Engineer: The target is a DUF1934 domain-containing protein, with this sequence: MKRKVKISFQTTTFIQGQQPDAFSFDTEGDLYIKGSASYLRFKETHAHKQDVFSTMKWDGRELMLIRQGTIIMRQSFLAKEETYGRYVTPEASWETKARTDTLLVQLPTGAKQKGRIYVRYQFFLQGQLTGEHEIRLAVERIE

The starting antibody Fv, numbered sequentially along each chain, is: VH: QITLKESGPTLVKPTQTLTLTCTFSGFSLNLLGVYISWIRQPPGKALEWLASIQIFPKKYYNPSLKSRLTVTKDTSKNQVVLTMTNMDPVDTATYYCARTRYGPISYWGQGTLVTVSS VL: DIQMTQSPSSLSTSVGDRVTITCRASQDTKNSPAWYQQKPGKAPKLLIYDTKRLQSGVASRFSGSGSGTDFTFTISSLQPEDVATYFCQQSGYQSDTFGQGTKLEIK

Analyst: All structures and effects on binding here are computed by a model rather than measured.

Engineer: The first trial is VH F56V + VH T100L. What happens?

Analyst: Computed binding is about unchanged, so the starting design remains the running best. Neither version has a reliable placement on the target, which leaves no contacts to interpret.

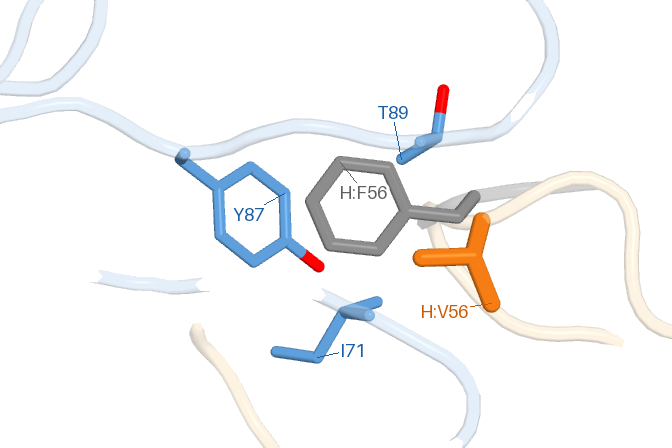
VH F56V near target I71, Y87 and T89, with the old binder laid onto the new pose, the old side chain gray, the new one orange and target residues blue. These views use one predicted model apiece and draw its polar contacts as dashes; the description keeps to bonds found in a majority of the models.

Engineer: What about VH N30L + VL Y93S?

Analyst: This pair is predicted to bind better and is carried forward. The Fv now takes a defined position, with VH L30 in CDR-H1 against target L125 and VL S93 in CDR-L3 just brushing target K49. Leucine plausibly suits a nonpolar neighbor better than asparagine does, though either replacement could be responsible.

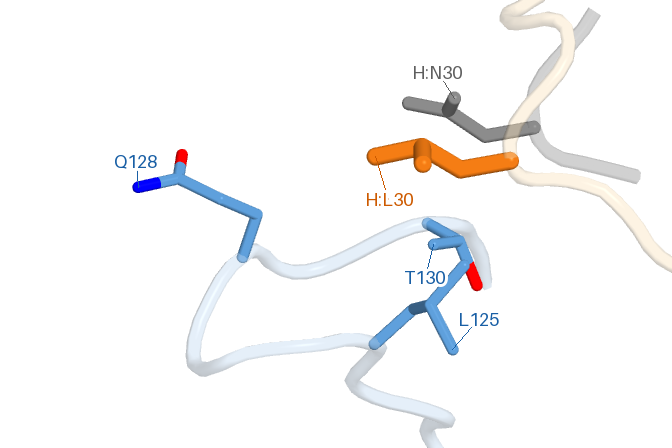
VH N30L beside target L125, Q128 and T130.

Engineer: How does VH R101P + VH Y102T fare in CDR-H3?

Analyst: It ranks far worse than the running best. VH R101 forms a salt bridge with target D21 and VH Y102 rests on target F23, but after the replacements the model cannot place the Fv reliably. Losing the charge and the ring may both matter, and proline may also constrain the loop.

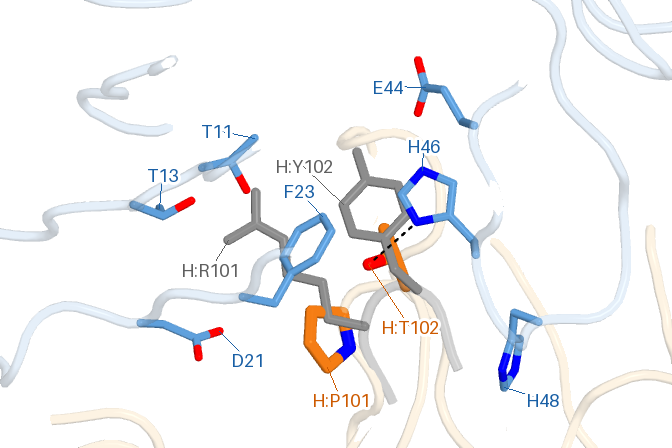
VH R101P + VH Y102T with target residues including D21, F23 and E44.

Engineer: And VH L30N + VL R53T?

Analyst: Computed binding goes down, and the pose becomes uncertain. The pair removes the leucine that meets target L125 and a CDR-L2 arginine that lies against target S24 and pairs with target D26. Threonine cannot make that salt bridge, but the two losses cannot be weighed separately.

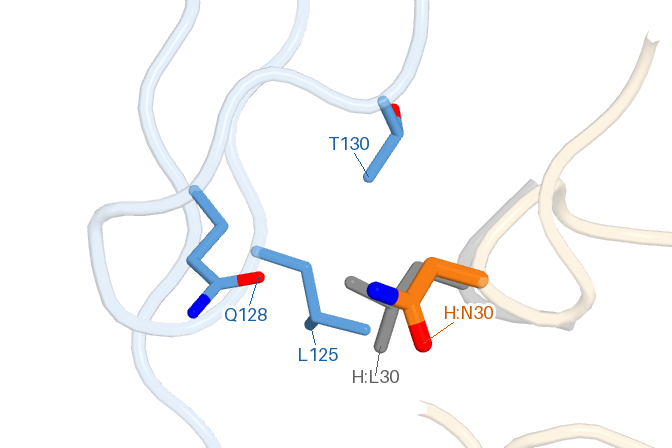
VH L30N near target L125, Q128 and T130.

Engineer: What does VH L30F + VH Y102E do?

Analyst: It is predicted to bind more weakly. The contacts of VH L30 with target L125 and VH Y102 with target F23 give way to an unsettled pose. Glutamate seems a poor partner for an aromatic patch, although the bulkier phenylalanine could also contribute.

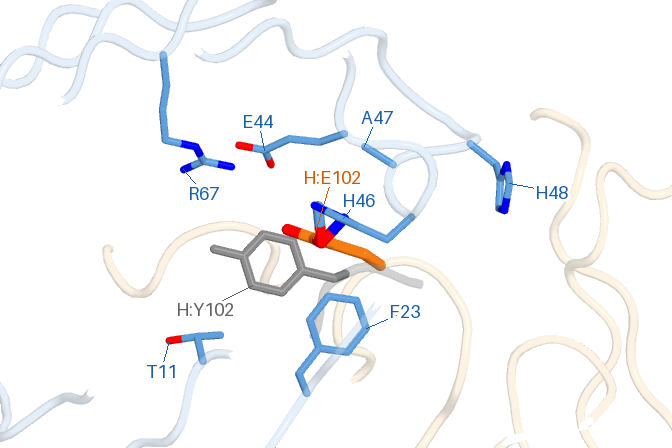
VH Y102E amid target residues including F23, E44 and H46.

Engineer: How about VH L32F + VL Q94I?

Analyst: This ranks better and becomes the running best. In CDR-H1, VH L32 touches target M73, whereas VH F32 reaches target H46, R67, I71 and Y87. The backbone hydrogen bond from VL position 94 moves from target K49 to H48, and VH Y60 loses its bond to the target K49 backbone. The larger ring may fill its site more fully, but its share is not isolated.

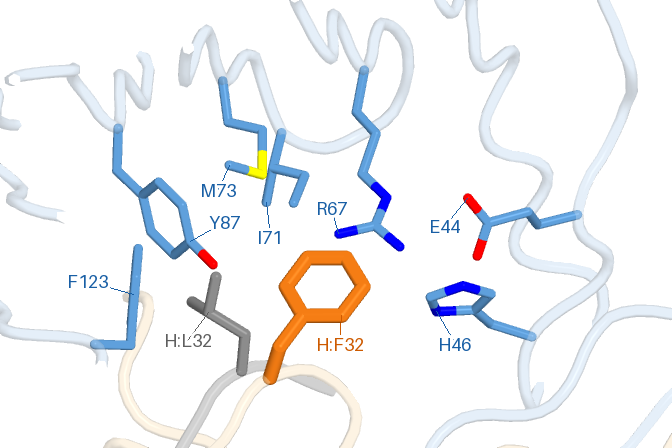
VH L32F among target residues including H46, R67, I71, M73 and Y87.

Engineer: What comes of VH R101M + VH P104V?

Analyst: Computed binding goes up, and both replacements are kept. VH R101 gives up a hydrogen bond to target T13 and its salt bridge with D21, while methionine only grazes target T11, D21 and F23. Valine sits against target F23, as proline does. These contacts do not explain the gain.

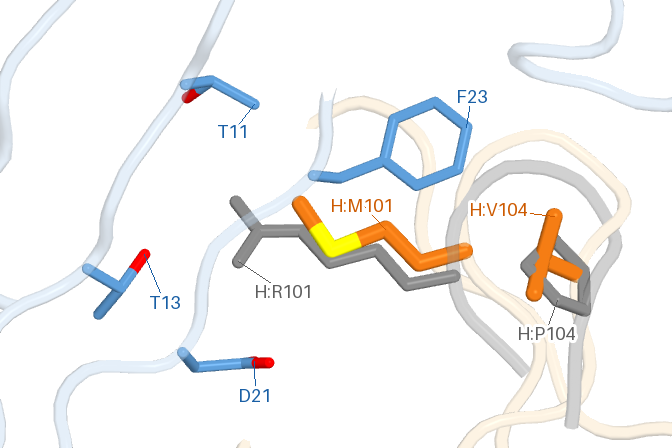
VH R101M + VH P104V beside target T11, T13, D21 and F23.

Engineer: And VH Y102F + VH Y107W?

Analyst: The pair is computed to be unfavorable. VH Y102 contacts target F23, F25 and A47 and hydrogen-bonds to E44; phenylalanine lacks the hydroxyl and meets target T11, F25 and H46. VH position 107 loses a faint contact with target D21. The pose shifts, and VH F32 leaves target A47, H48 and V52, although it and VH L30 find new partners. The hydroxyl may help hold the Fv in register.

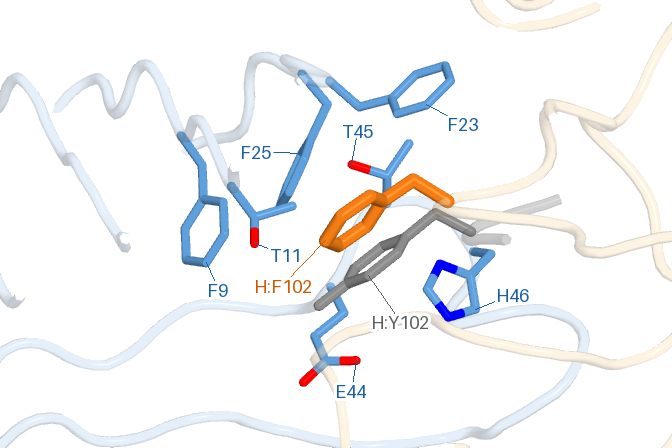
VH Y102F with target residues including F23, F25, E44 and H46.

Engineer: What is the result for VH G33I + VH Q54T?

Analyst: It ranks worse. The VH G33 backbone in CDR-H1 and VH Q54 in CDR-H2 both hydrogen-bond to target H48, and neither new residue keeps a steady contact. The Fv moves, bringing VH F56 onto target W94 but drawing VH F32 off target A47, H48 and V52. Isoleucine may be too bulky here, or threonine too short.

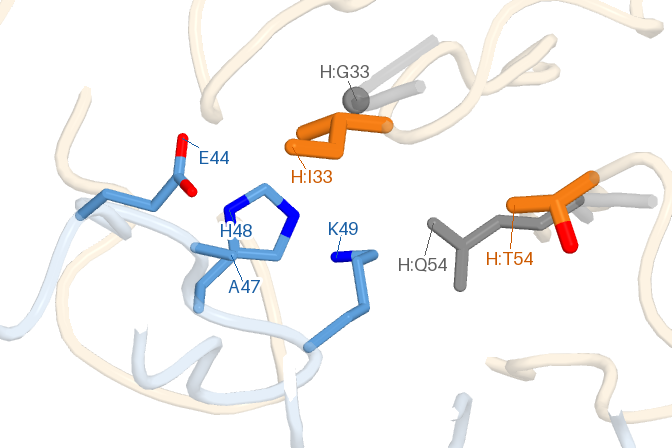
VH G33I + VH Q54T near target E44, A47, H48 and K49.

Engineer: What about VH G33A + VL S91R?

Analyst: This design is predicted to bind more tightly and takes over as the running best. Alanine trades glycine's backbone bond to target H48 for contact with target A47. In CDR-L3, arginine lies against target H46 where serine makes a backbone bond. VH L30 gains target T130, VH M101 settles onto target F23, and VL G92 takes over a backbone bond to target K49 from VL I94. A methyl group may fit where isoleucine does not, though both trials include a second replacement.

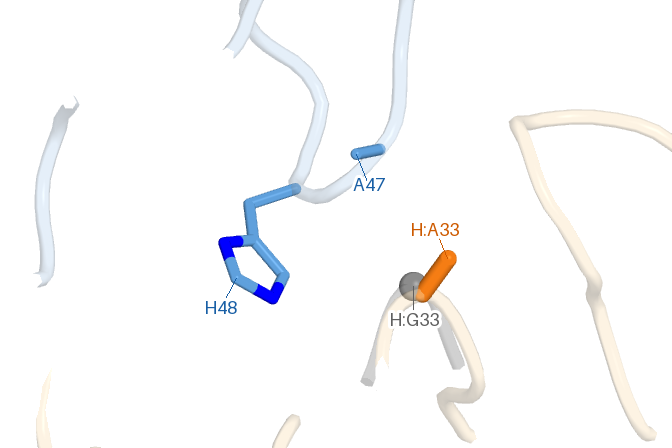
VH G33A beside target A47 and H48.

Engineer: How does VH Y35R + VL N31Q do?

Analyst: Computed binding falls sharply. In CDR-H1, VH Y35 lies along target K49, while arginine turns to H48 and hydrogen-bonds there. In CDR-L1, VL N31 bonds to target H46, while glutamine only skims T45. VH F32 and VH A33 also lose target A47. A positive charge may be unwelcome beside the target lysine, and the lost VL bond could matter too.

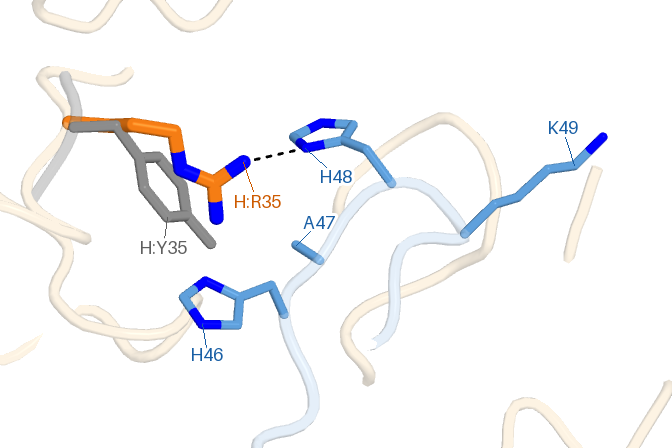
VH Y35R with target H46, A47, H48 and K49.

Engineer: And VL Y49M + VL S93Y?

Analyst: It is predicted to bind far worse. Framework residue VL Y49 touches target F23 and hydrogen-bonds to the target S24 backbone; methionine keeps only the F23 contact. VL Y93 presses against target K49, where serine only brushes the loop, and VH F32 loses target E44, A47 and H48. The missing hydroxyl or the added bulk could be at fault.

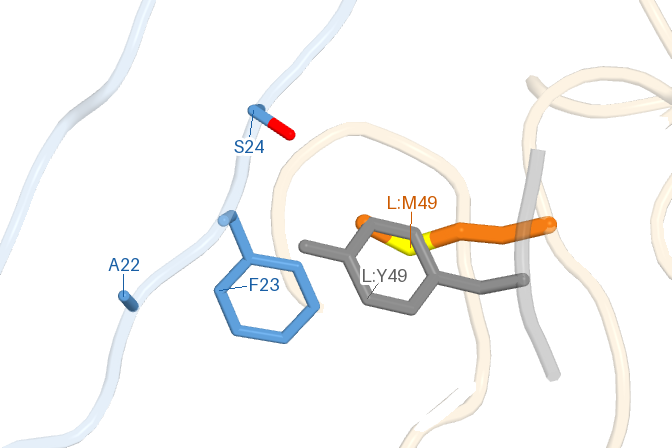
VL Y49M alongside target A22, F23 and S24.

Engineer: What happens with VH L30Y + VH F32N?

Analyst: That ranks far worse. Tyrosine keeps leucine's contact with target L125 but not T130. VH F32 nestles among target E44, A47, H48, V52 and R67, whereas asparagine touches R67 and hydrogen-bonds to target E44 and H46. Neighboring contacts with the target loop rearrange too. The new polar bonds apparently do not make up for the lost packing.

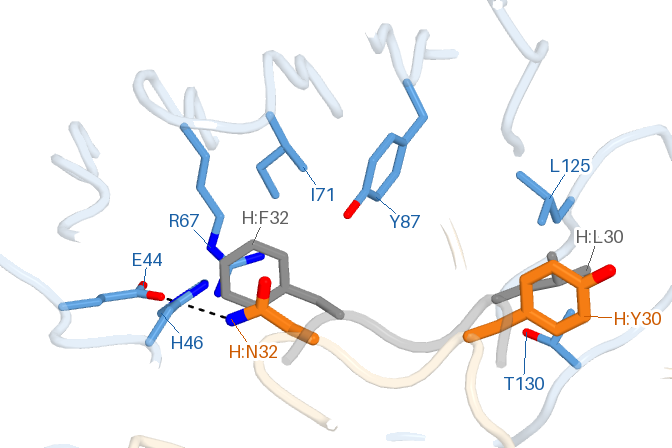
VH L30Y + VH F32N with target residues including E44, H46, R67, L125 and T130.

Engineer: How about VH Y102R + VL R53T?

Analyst: It is computed to be strongly unfavorable, with no dependable pose. Before the replacements, VH Y102 meets target F23, F25 and A47 and bonds to E44, while VL R53 lies across target S24 and F25 and pairs with D26. The pair probably removes two holds on the same strand.

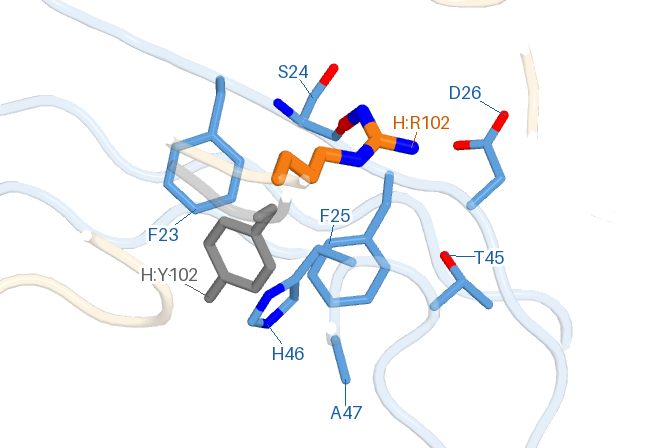
VH Y102R near target residues including F23, F25, D26 and A47.

Engineer: What does VH L31H + VH G103S give?

Analyst: Computed binding drops steeply. In CDR-H1, VH L31 touches target H133, and histidine finds no lasting partner. In CDR-H3, glycine only grazes target H46, while serine sits against it and bonds to the target H46 and A47 backbones. Yet VH F32 loses target A47 and H48, and VH A33 loses A47, so the new bonds may come at the expense of the surrounding fit.

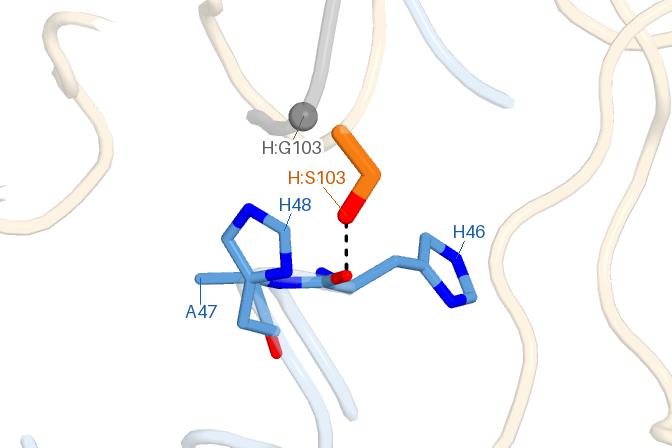
VH G103S beside target H46, A47 and H48.

Engineer: And VH Q54E + VH P57D, in CDR-H2?

Analyst: The pair is computed to be favorable and joins the running best. Glutamate keeps glutamine's contact with target H48 and adds a hydrogen bond to the target K49 backbone. Proline touches target E91, while aspartate has no steady contact. VH F56 leaves target H48 and gains W94 and L125. The benefit could come from the new bond, the repositioned ring or both.

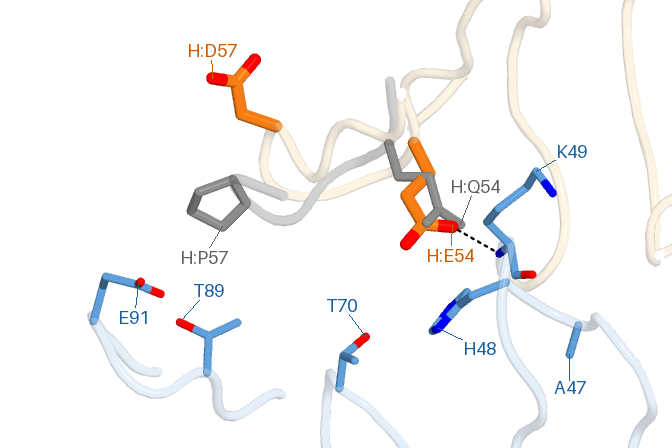
VH Q54E + VH P57D with target residues including H48, K49 and E91.

Engineer: What about VH G26M + VH F56K?

Analyst: It is predicted to bind much more weakly. In CDR-H1, methionine loses glycine's glancing contact with target I15. VH F56 lies among target I71, Y87, T89, W94 and L125; lysine keeps I71 and T89 but exchanges the rest for T70 and P90. VH L30 also loses target T130. A charged chain probably suits this largely nonpolar patch less well than a ring.

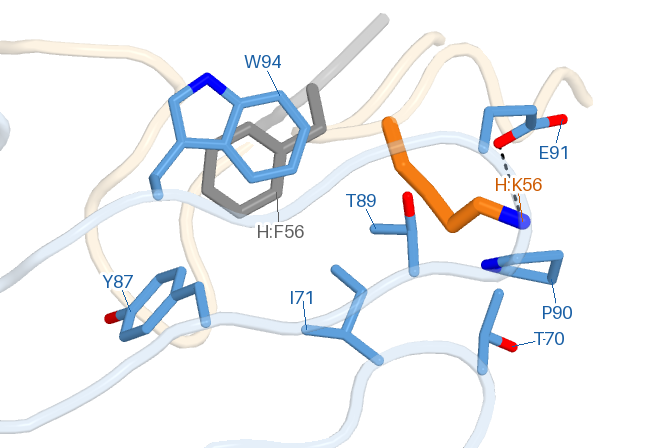
VH F56K among target residues including I71, Y87, T89 and W94.

Engineer: Which design is best overall?

Analyst: The one carrying VH N30L + L32F + G33A + Q54E + P57D + R101M + P104V and VL S91R + Y93S + Q94I. It is predicted to bind far better than the start, with a confidently modelled interface.

Its sequence is: VH: QITLKESGPTLVKPTQTLTLTCTFSGFSLLLFAVYISWIRQPPGKALEWLASIEIFDKKYYNPSLKSRLTVTKDTSKNQVVLTMTNMDPVDTATYYCARTMYGVISYWGQGTLVTVSS VL: DIQMTQSPSSLSTSVGDRVTITCRASQDTKNSPAWYQQKPGKAPKLLIYDTKRLQSGVASRFSGSGSGTDFTFTISSLQPEDVATYFCQQRGSISDTFGQGTKLEIK

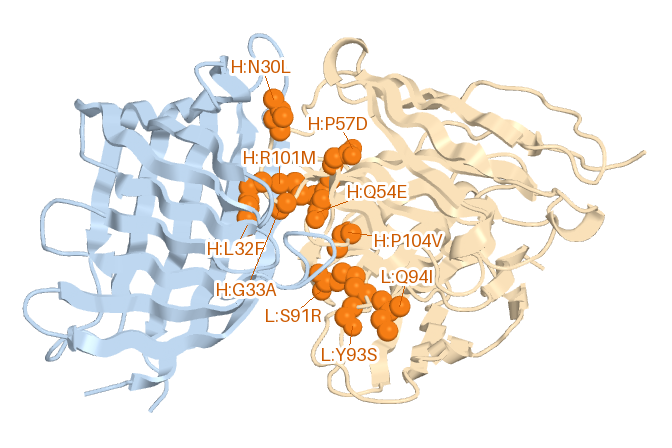
The whole final complex, with the target pale blue, the binder pale orange and side chains that differ from the start as orange spheres.

Engineer: What does this target want from a binder?

Analyst: The predictions favor nonpolar and aromatic side chains at several neighboring sites. VH L30 and VH F56 cover the patch around target Y87, W94 and L125, and VH F32 fits between the target's H48 loop and R67. VH M101, VH Y102, VH V104 and VL Y49 gather around target F23. Both tyrosines also make hydrogen bonds, VH Y102 to target E44 and VL Y49 to the target S24 backbone, while VL R53 supplies a positive charge for target D26.

Along the target loop from H46 to K49, the favored design has small residues at VH 33, VH 103 and VL 93, a ring at VH 35, a hydrogen-bond acceptor at VH 54 and a long side chain at VL 91.

The predictions disfavor polar or charged replacements for the rings at VH 32, 35, 56 and 102, loss of those tyrosine hydroxyls or of VL R53, and more bulk at the small positions. New hydrogen bonds do not appear to compensate when VH F32 loses its fit against target A47 and H48. Since every trial pairs two replacements, these preferences for single positions remain inferences.